Biochemist: Which surface of the target does this nanobody cover?

Structural biologist: A mostly helical face of a Bro-N domain-containing protein from Helicobacter. All structures and binding outcomes here are computed by a prediction model, not measured.

Biochemist: The target sequence is: MQLQVFNHKDLGQVRVIGDNENPLFCLRDICEVLEIGNVSDVKNAINREFEGGVDLIYPIQDSLGRTQQATFITEPQLYFVLMRSDKPKAKPFRQWVVNEVLPSC

The starting nanobody is: QVQLQESGGGLVQAGGSLRLSCAASGSTASILVFGWYRQAPGKQREFVAISVRHQPVVAGSVKGRFTISRDNAKNTVYLQMNSLEPEDTAVYYCNVMTQDDKYWGQGTQVTVSA

Co-folded model of the target and the binder:
């Protein structure tokens, strides 16, 4: 799996692994874009509703080159988060994902 | 703008089956997600199922009993509900998310008698 980093001037950065058919999105990045402060609450919401839950953890490098473990979510899990969100950035984010991020994977 | 037309609710005995339908019209090419939610009296709205592209997902509480499917030619999503229990009694809502907005149906009542 290849890590791709997508940058949007207004929304920030989203890290994606996998491909267009099976993209995996860095959960922490999604939460930062949506301005959701508690990543654990989002993880718990997904775990309650999705059998198997959120169990995709991959090593990634931070800005200092240190290896960090990061949680990734699937496309259905991402849309579950977006359907539940009233955050103002949810709309521009899903537009960016559909029109820019997914086609580039 | 997307319009949603739900159908298929009703009264059924425990152990029975129902098939809900939700037909979408309008700007349907931009639909990302079809979903089903339900709300029993006095309770919060609860996730039942979603279909993302061709990936159906159902809530753990209904897995093995409920199946979501879609007919892309008709822009229609279905919820097949088998082995119904009195606890499944609720108003069932169709939900659609597009690039631009989220849309809810008006709901269809499902009542499961003992």
């Amino acid at each position: 799996m290849q890590l791709q980093v997508f940058n949007h001037k207004d929304l920030g950065q989203v890290r994606v692994i996998g491909d267009n058919e099976n993209p995996l999105f860095c959960l922490r990045d999604i939460c930062e874009v949506l301005e959701i402060g508690n990543v654990s609450d989002v993880k718990n919401a997904i775990n309650r509703e999705f059998e198997g839950g959120v169990d995709l953890i991959y090593p990634i490098q931070d800005s200092l080159g240190r290896t960090q473990q990061a949680t990734f979510i699937t496309e259905p899990q991402l849309y579950f988060v977006l359907m539940r969100s009233d955050k103002p950035k949810a709309k521009p984010f899903r537009q960016w994902v559909v029109n820019e991020v997914l086609p580039s994977c | 703008q997307v319009q949603l037309q739900e159908s298929g609710g009703g009264l059924v005995q425990a152990g029975g089956s129902l098939r809900l339908s939700c037909a979408a019209s309008g700007s349907t090419a931009s639909i990302l997600v079809f979903g089903w939610y339900r709300q029993a009296p006095g309770k919060q709205r609860e996730f039942v199922a979603i279909s993302v592209r061709h990936q159906p997902v159902v809530a753990g509480s209904v897995k093995g009993r409920f199946t979501i499917s879609r007919d892309n030619a008709k822009n229609t999503v279905y919820l097949q509900m088998n082995s119904l229990e009195p606890e499944d009694t609720a108003v069932y809502y169709c939900n659609v998310m597009t690039q631009d907005d989220k849309y809810w149906g008006q709901g269809t009542q499902v009542t499961v008698s003992a």

Numbering runs sequentially along each chain, without an antibody scheme. Swaps are always in the binder, each round building on the best design so far.

Take V33A/V52T/V57P. V33 touches target Y79 and M83, V52 meets E75, P76 and Y79, and V57 meets F50 and P76. Briefly, the effect on binding?

Structural biologist: A predicted improvement, so we keep it. A33 holds Y79, T52 holds P76 and Y79, and P57 has no steady partner. Binder L32 and I50 now reach Y79, perhaps because a smaller residue 33 makes room.

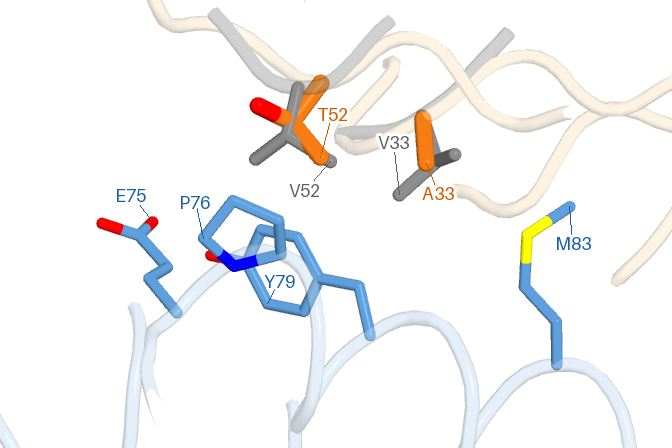
V52T and V33A near target E75, P76, Y79 and M83, with old side chains gray, new ones orange and target residues blue. The close-ups each come from a single predicted structure, whose polar contacts are dashed; some don't hold up in repeat predictions, and the text doesn't count them.

Biochemist: Imagine F34W/T98D/Q99L. F34 grazes target M83, T98 and Q99 bond to R94 through their backbones, and Q99 also contacts Q95 and N99. How would affinity compare?

Structural biologist: Higher, by prediction, and these stay. W34 and D98 behave like their predecessors. L99 packs against target Q95 and V98 and adds a backbone bond to Q95, so a nonpolar side chain may suit that spot.

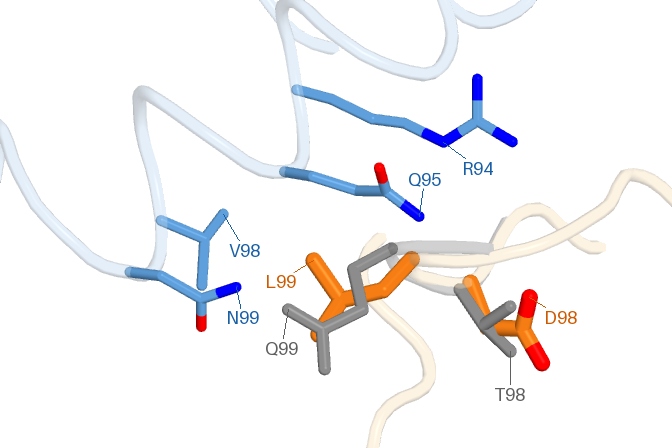
Q99L and T98D beside target R94, Q95, V98 and N99.

Biochemist: G35 brushes target M83, and D98's backbone bonds to R94. True or false: G35E/D98E costs binding.

Structural biologist: False; predicted binding holds level, so the best design so far stands. E98 keeps its bond, while E35 packs on M83 and pairs with target R84. Lost contacts between binder H54 and target E75 may offset that.

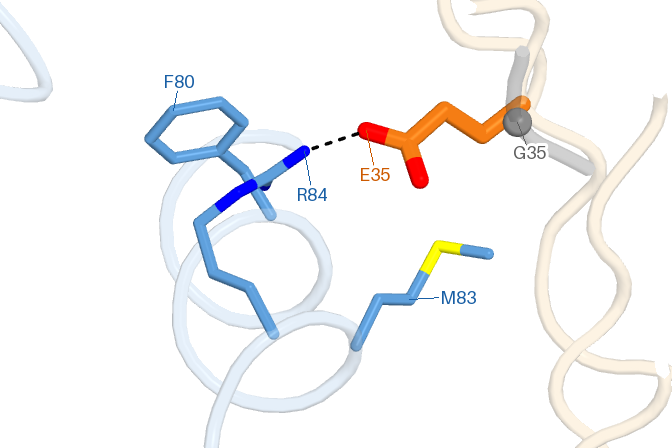
G35E near target F80, M83 and R84.

Biochemist: A33 rests on target M83, and L99 on Q95 and V98. What's A33L/L99F likely to do?

Structural biologist: Diminish predicted binding sharply, so it's dropped. L33 adds Y79, but F99 loses V98 and the backbone bond to R94. Both may be too bulky.

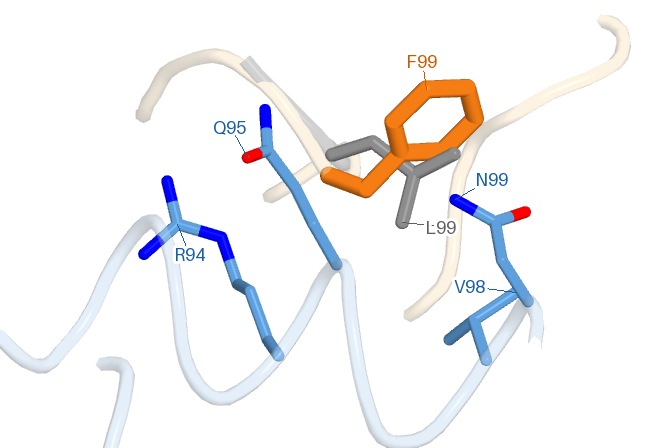
L99F beside target R94, Q95, V98 and N99.

Biochemist: W34 skims target M83, D98 bonds to R94, and K102 hydrogen-bonds to the backbone of L82, M83 and S85. Would you expect W34V/D98R/K102F to help?

Structural biologist: No, it should hinder engagement badly; we discard it. V34 lacks a partner, and R98 keeps its backbone bond. F102 packs on M83 and R94, but a ring can't replace lysine's hydrogen bonds, a plausible cause.

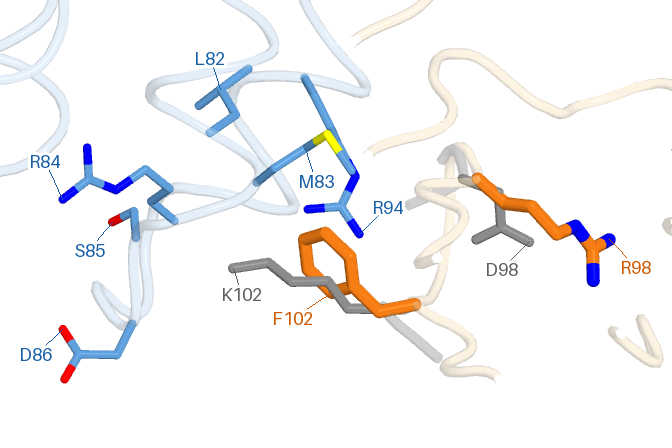
K102F and D98R near target L82, M83, S85 and R94.

Biochemist: L32 touches target Y79 and V98, I50 meets F50, F80 and M83, and M97 sits among Y79, L82, M83 and R94. Briefly, L32F/I50V/M97E?

Structural biologist: Severely impaired in the prediction, and not kept. No reliable pose emerges, so I can only suspect that glutamate is unwelcome in methionine's greasy site.

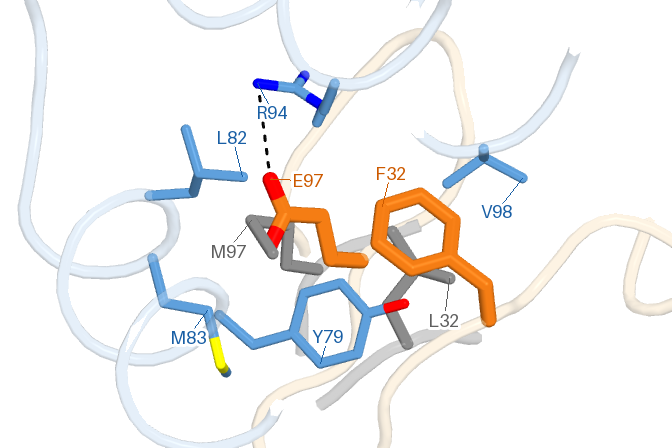
M97E and L32F with target Y79, L82, M83, R94 and V98.

Biochemist: Picture L32F/N95Y/D100N. L32 lies on target Y79 and V98, N95 on M83, and D100 bonds to K91 and Q95. How does affinity compare?

Structural biologist: Much lower, as modelled, so it's set aside. F32 adds R94 and Y95 keeps M83, but N100 trades its partners for R94. Crowding or the lost charge could be responsible.

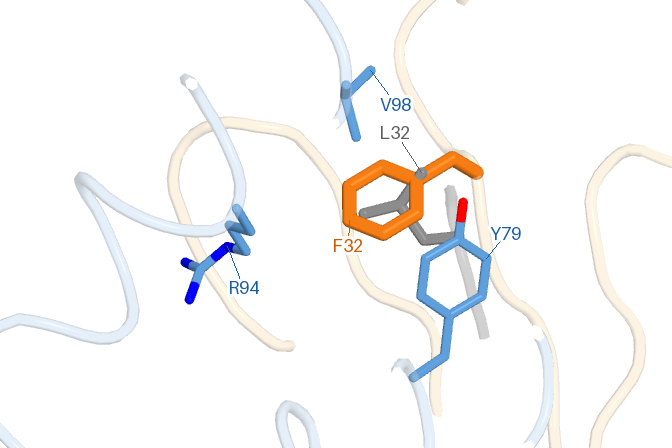
L32F against target Y79, R94 and V98.

Biochemist: T28, P56 and P57 have no steady target partners. True or false: T28I/P56D/P57V costs binding.

Structural biologist: False; predicted binding is about the same, and we don't adopt it. Only V57 makes contact, with target F50 and P76, while losses elsewhere may cancel the gain.

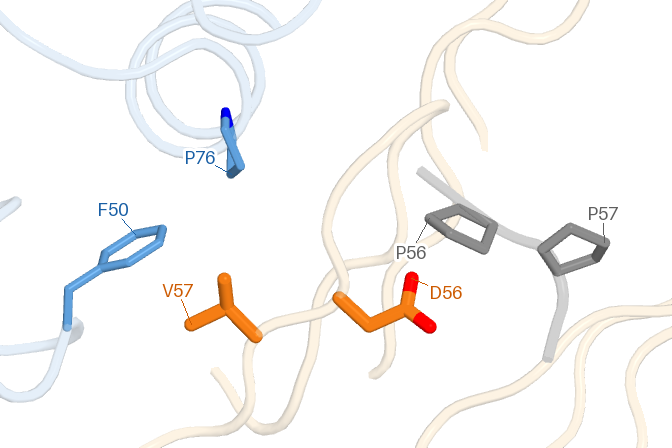
P57V and P56D near target F50 and P76, with the old binder laid onto the new pose.

Biochemist: What about L32S/W34Y/D100T? L32 covers target Y79 and V98, W34 grazes M83, and D100 holds K91 and Q95.

Structural biologist: Likely a steep loss of predicted binding, so it's rejected. The pose is too uncertain to read, though serine would offer little of leucine's nonpolar surface.

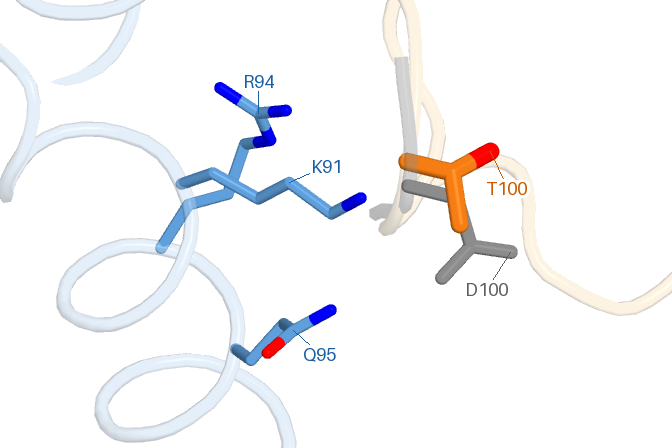
D100T with target K91, R94 and Q95.

Biochemist: R53 brushes target E75, Y79 and V98, D98 bonds to R94, and K102 to the backbone around M83. Should R53Y/D98L/K102E help?

Structural biologist: No, modelled engagement suffers greatly, and we drop it. Y53 finds no partner, and L98 keeps its backbone bond. E102 pairs with R94 but abandons the target backbone, whose carbonyls presumably prefer a positive donor.

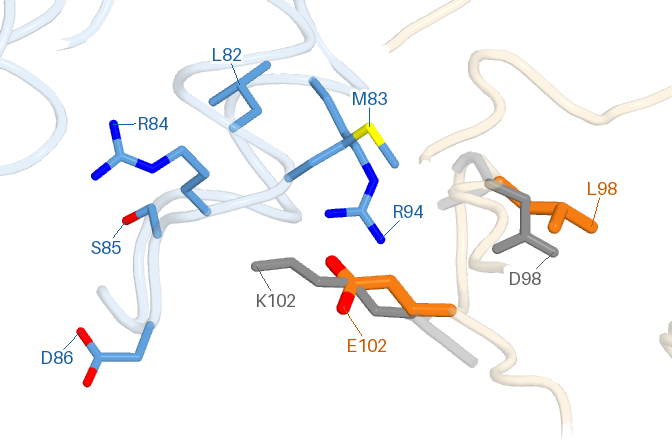
K102E and D98L near target L82, M83, S85 and R94.

Biochemist: Neither I31 nor P56 steadily touches the target. Briefly, I31V/P56D?

Structural biologist: It improves predicted binding and carries forward. Neither new residue makes steady contact either. Binder L32, A33 and F47 gain packing on target R94, Y79 and F50, respectively, so the benefit may be indirect.

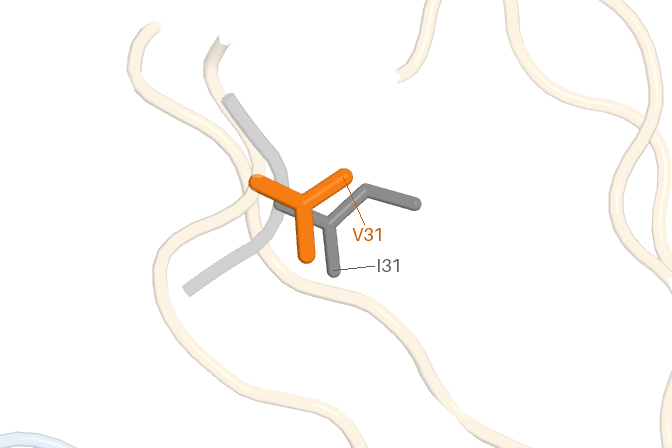
I31V, with no target residue close enough to draw.

Biochemist: R53 now bonds to target N20 and pairs with E75, H54 touches E21, and A59 skims E49 and E51. With R53Y/H54T/A59N, where would affinity land?

Structural biologist: Far lower, in the model, so it's discarded. N59 bonds to E49, but T54 only grazes E21 and P76, and Y53 again lacks a partner. This acidic edge probably favors arginine.

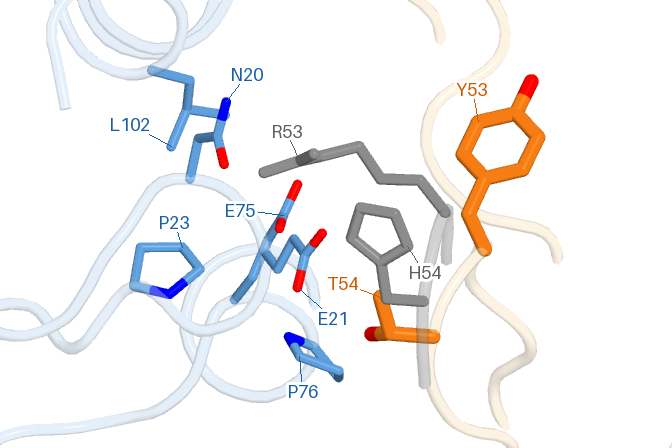
R53Y and H54T near target N20, E21, E75 and P76.

Biochemist: M97 fills the site at target Y79, L82, M83 and R94, D101 grazes R94, and K102 engages M83, S85 and D86. True or false: M97S/D101N/K102G costs binding.

Structural biologist: True, much predicted binding goes, and we leave it. S97 keeps only M83, N101 still grazes R94, and G102 has no steady contact. Shortening 97 and 102 probably removes important anchors.

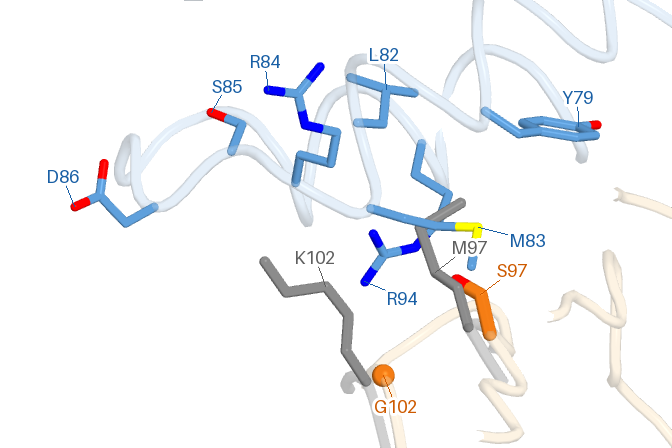
M97S and K102G near target Y79, L82, M83, D86 and R94.

Biochemist: T28 and S30 make no steady target contact. What's T28L/S30Y likely to do?

Structural biologist: Enhance predicted binding, so both stay. L28 remains free, while Y30 packs on target V98, plausibly extending the nonpolar interface.

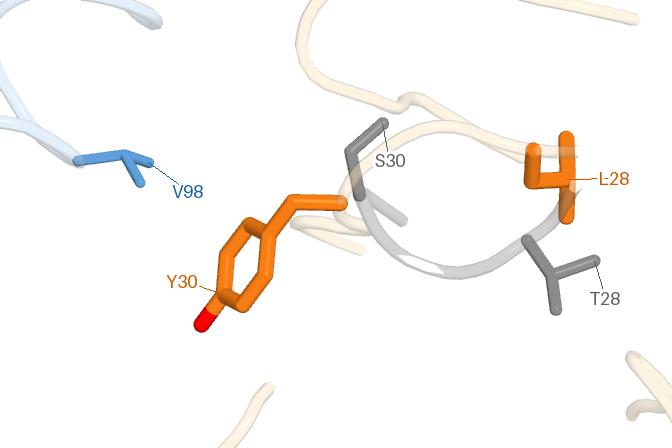
S30Y and T28L with target V98.

Biochemist: L32 touches target Y79, R94 and V98, T52 meets P76 and Y79, and D98 bonds to R94. Would L32I/T52E/D98N help?

Structural biologist: No, it's predicted to hinder engagement and isn't kept. I32 and N98 preserve their contacts, but E52 brings negative charge beside target E75, suggesting repulsion.

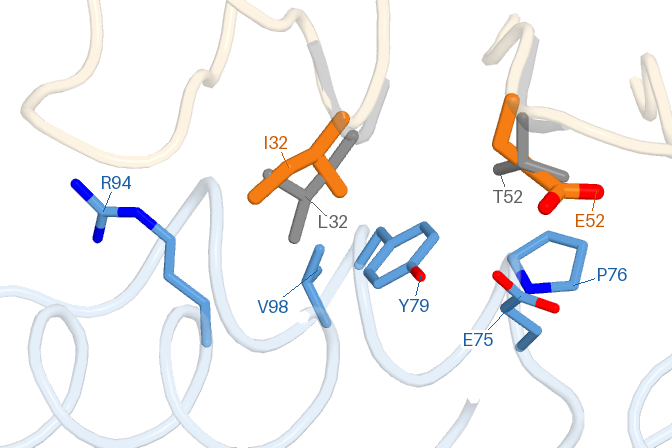
L32I and T52E near target E75, P76, Y79, R94 and V98.

Biochemist: A33 meets target Y79 and M83, T52 meets P76 and Y79, and D98 bonds to R94. In brief, A33V/T52V/D98I?

Structural biologist: A heavy predicted loss, so it's dropped. All keep their contacts and V52 adds E75, yet binder L32 and I50 both lose Y79. Valine at 33 may crowd them out.

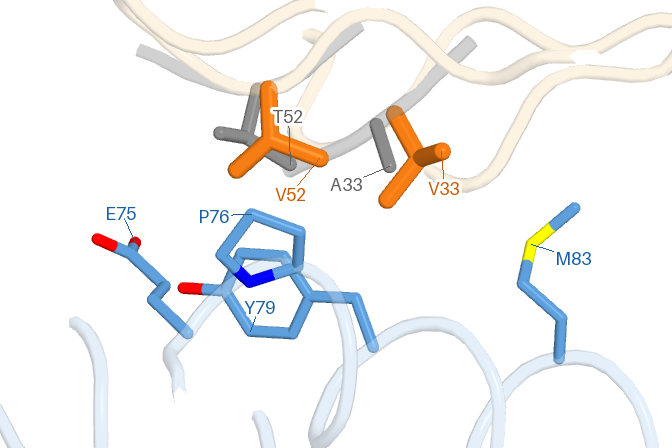
T52V and A33V near target E75, P76, Y79 and M83.

Biochemist: Suppose V96L/L99P/K102R. V96 skims target M83, L99 packs on Q95 and V98, and K102 bonds to L82, M83 and S85. How does affinity compare?

Structural biologist: Lower, as computed, so we pass. L96 changes little, and P99 shifts the backbone bond from Q95 to R94. R102 pairs with D86 but loses L82 and approaches the like-charged R94, which may hurt.

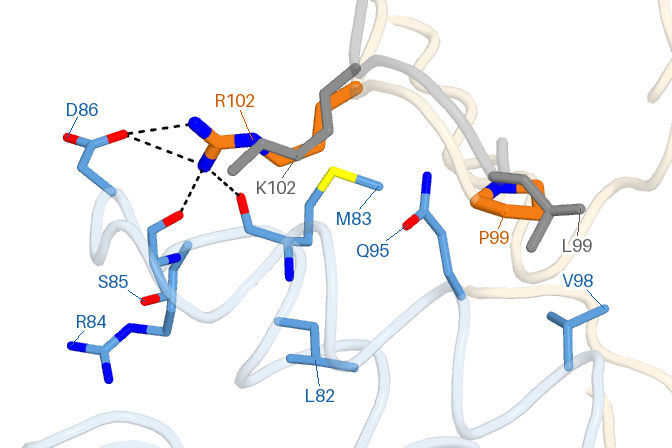
K102R and L99P near target L82, M83, D86, Q95 and V98.

Biochemist: T52 rests on target P76 and Y79, and L99 on Q95 and V98. True or false: T52N/L99I costs binding.

Structural biologist: True, predicted binding falls, and it isn't adopted. Both keep their packing, though I99's backbone bonds to R94 instead of Q95 and binder A33 loses M83. The contacts don't clearly explain the drop.

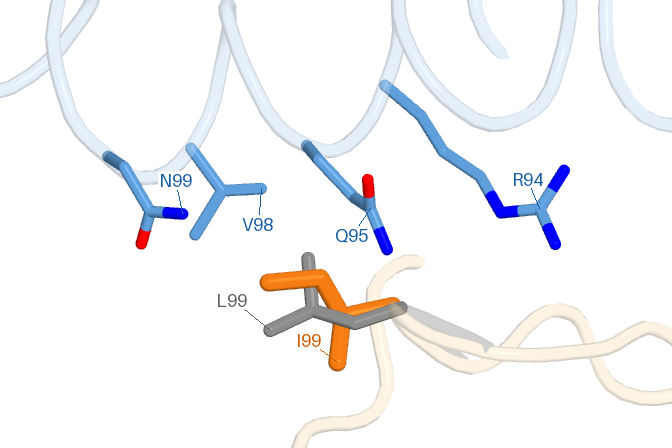
L99I beside target R94, Q95, V98 and N99.

Biochemist: I50 touches target F50, Y79, F80 and M83, Q55 meets P76, and M97 contacts Y79, L82, M83 and R94. What might I50Y/Q55K/M97D do?

Structural biologist: Greatly diminish predicted binding, so it's rejected. K55 bonds to N22 and D97 pairs with R94, but Y50 loses F50 and M83, and D97 loses Y79 and L82. Polar gains apparently can't repay the lost packing.

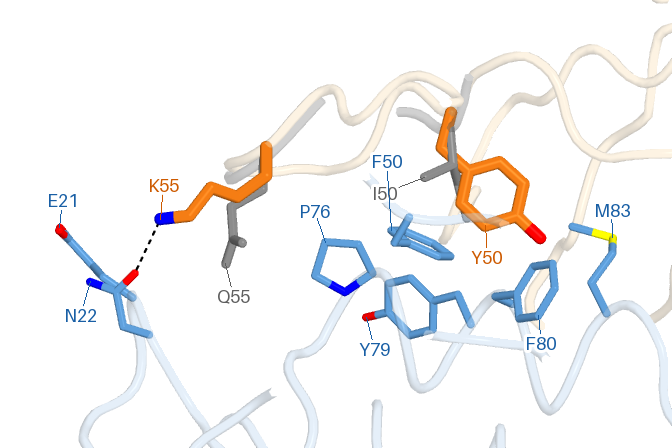
I50Y and Q55K near target N22, F50, P76, Y79, F80 and M83.

Biochemist: Which design is best overall?

Structural biologist: The one from the T28L/S30Y round, which also carries V33A/V52T/V57P, F34W/T98D/Q99L and I31V/P56D. It has a confidently modelled interface and is predicted to bind far better than the start. Its sequence is: QVQLQESGGGLVQAGGSLRLSCAASGSLAYVLAWGWYRQAPGKQREFVAISTRHQDPVAGSVKGRFTISRDNAKNTVYLQMNSLEPEDTAVYYCNVMDLDDKYWGQGTQVTVSA

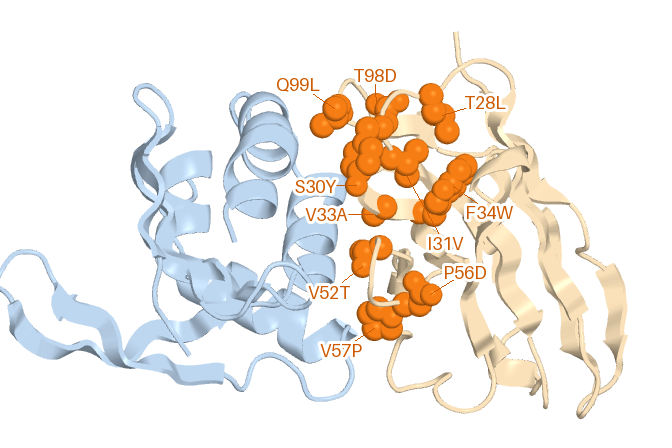
The final complex, target pale blue and binder pale orange, with side chains that differ from the start as orange spheres.

Biochemist: So what does this target want?

Structural biologist: Since swaps came in groups, individual preferences are inferences. The predictions favor nonpolar cover for target F50, Y79, F80, L82 and M83, supplied by binder L32, F47, I50 and M97, with a small alanine at 33. Binder Y30 and L99 extend that cover over target V98, and a compact, neutral threonine at 52 suits P76.

Around the rim, they favor binder R53 facing target N20 and E75, K102 bonding to the target backbone from L82 to S85, and backbone bonds from binder 98 to 100, where both aspartates are retained, to K91, R94 and Q95.

They disfavor bulk at binder 33, rings at 32, 50 or 99, short or acidic residues at 97, an acid at 52, and replacing R53 or K102. A new salt bridge doesn't appear to make up for lost central packing.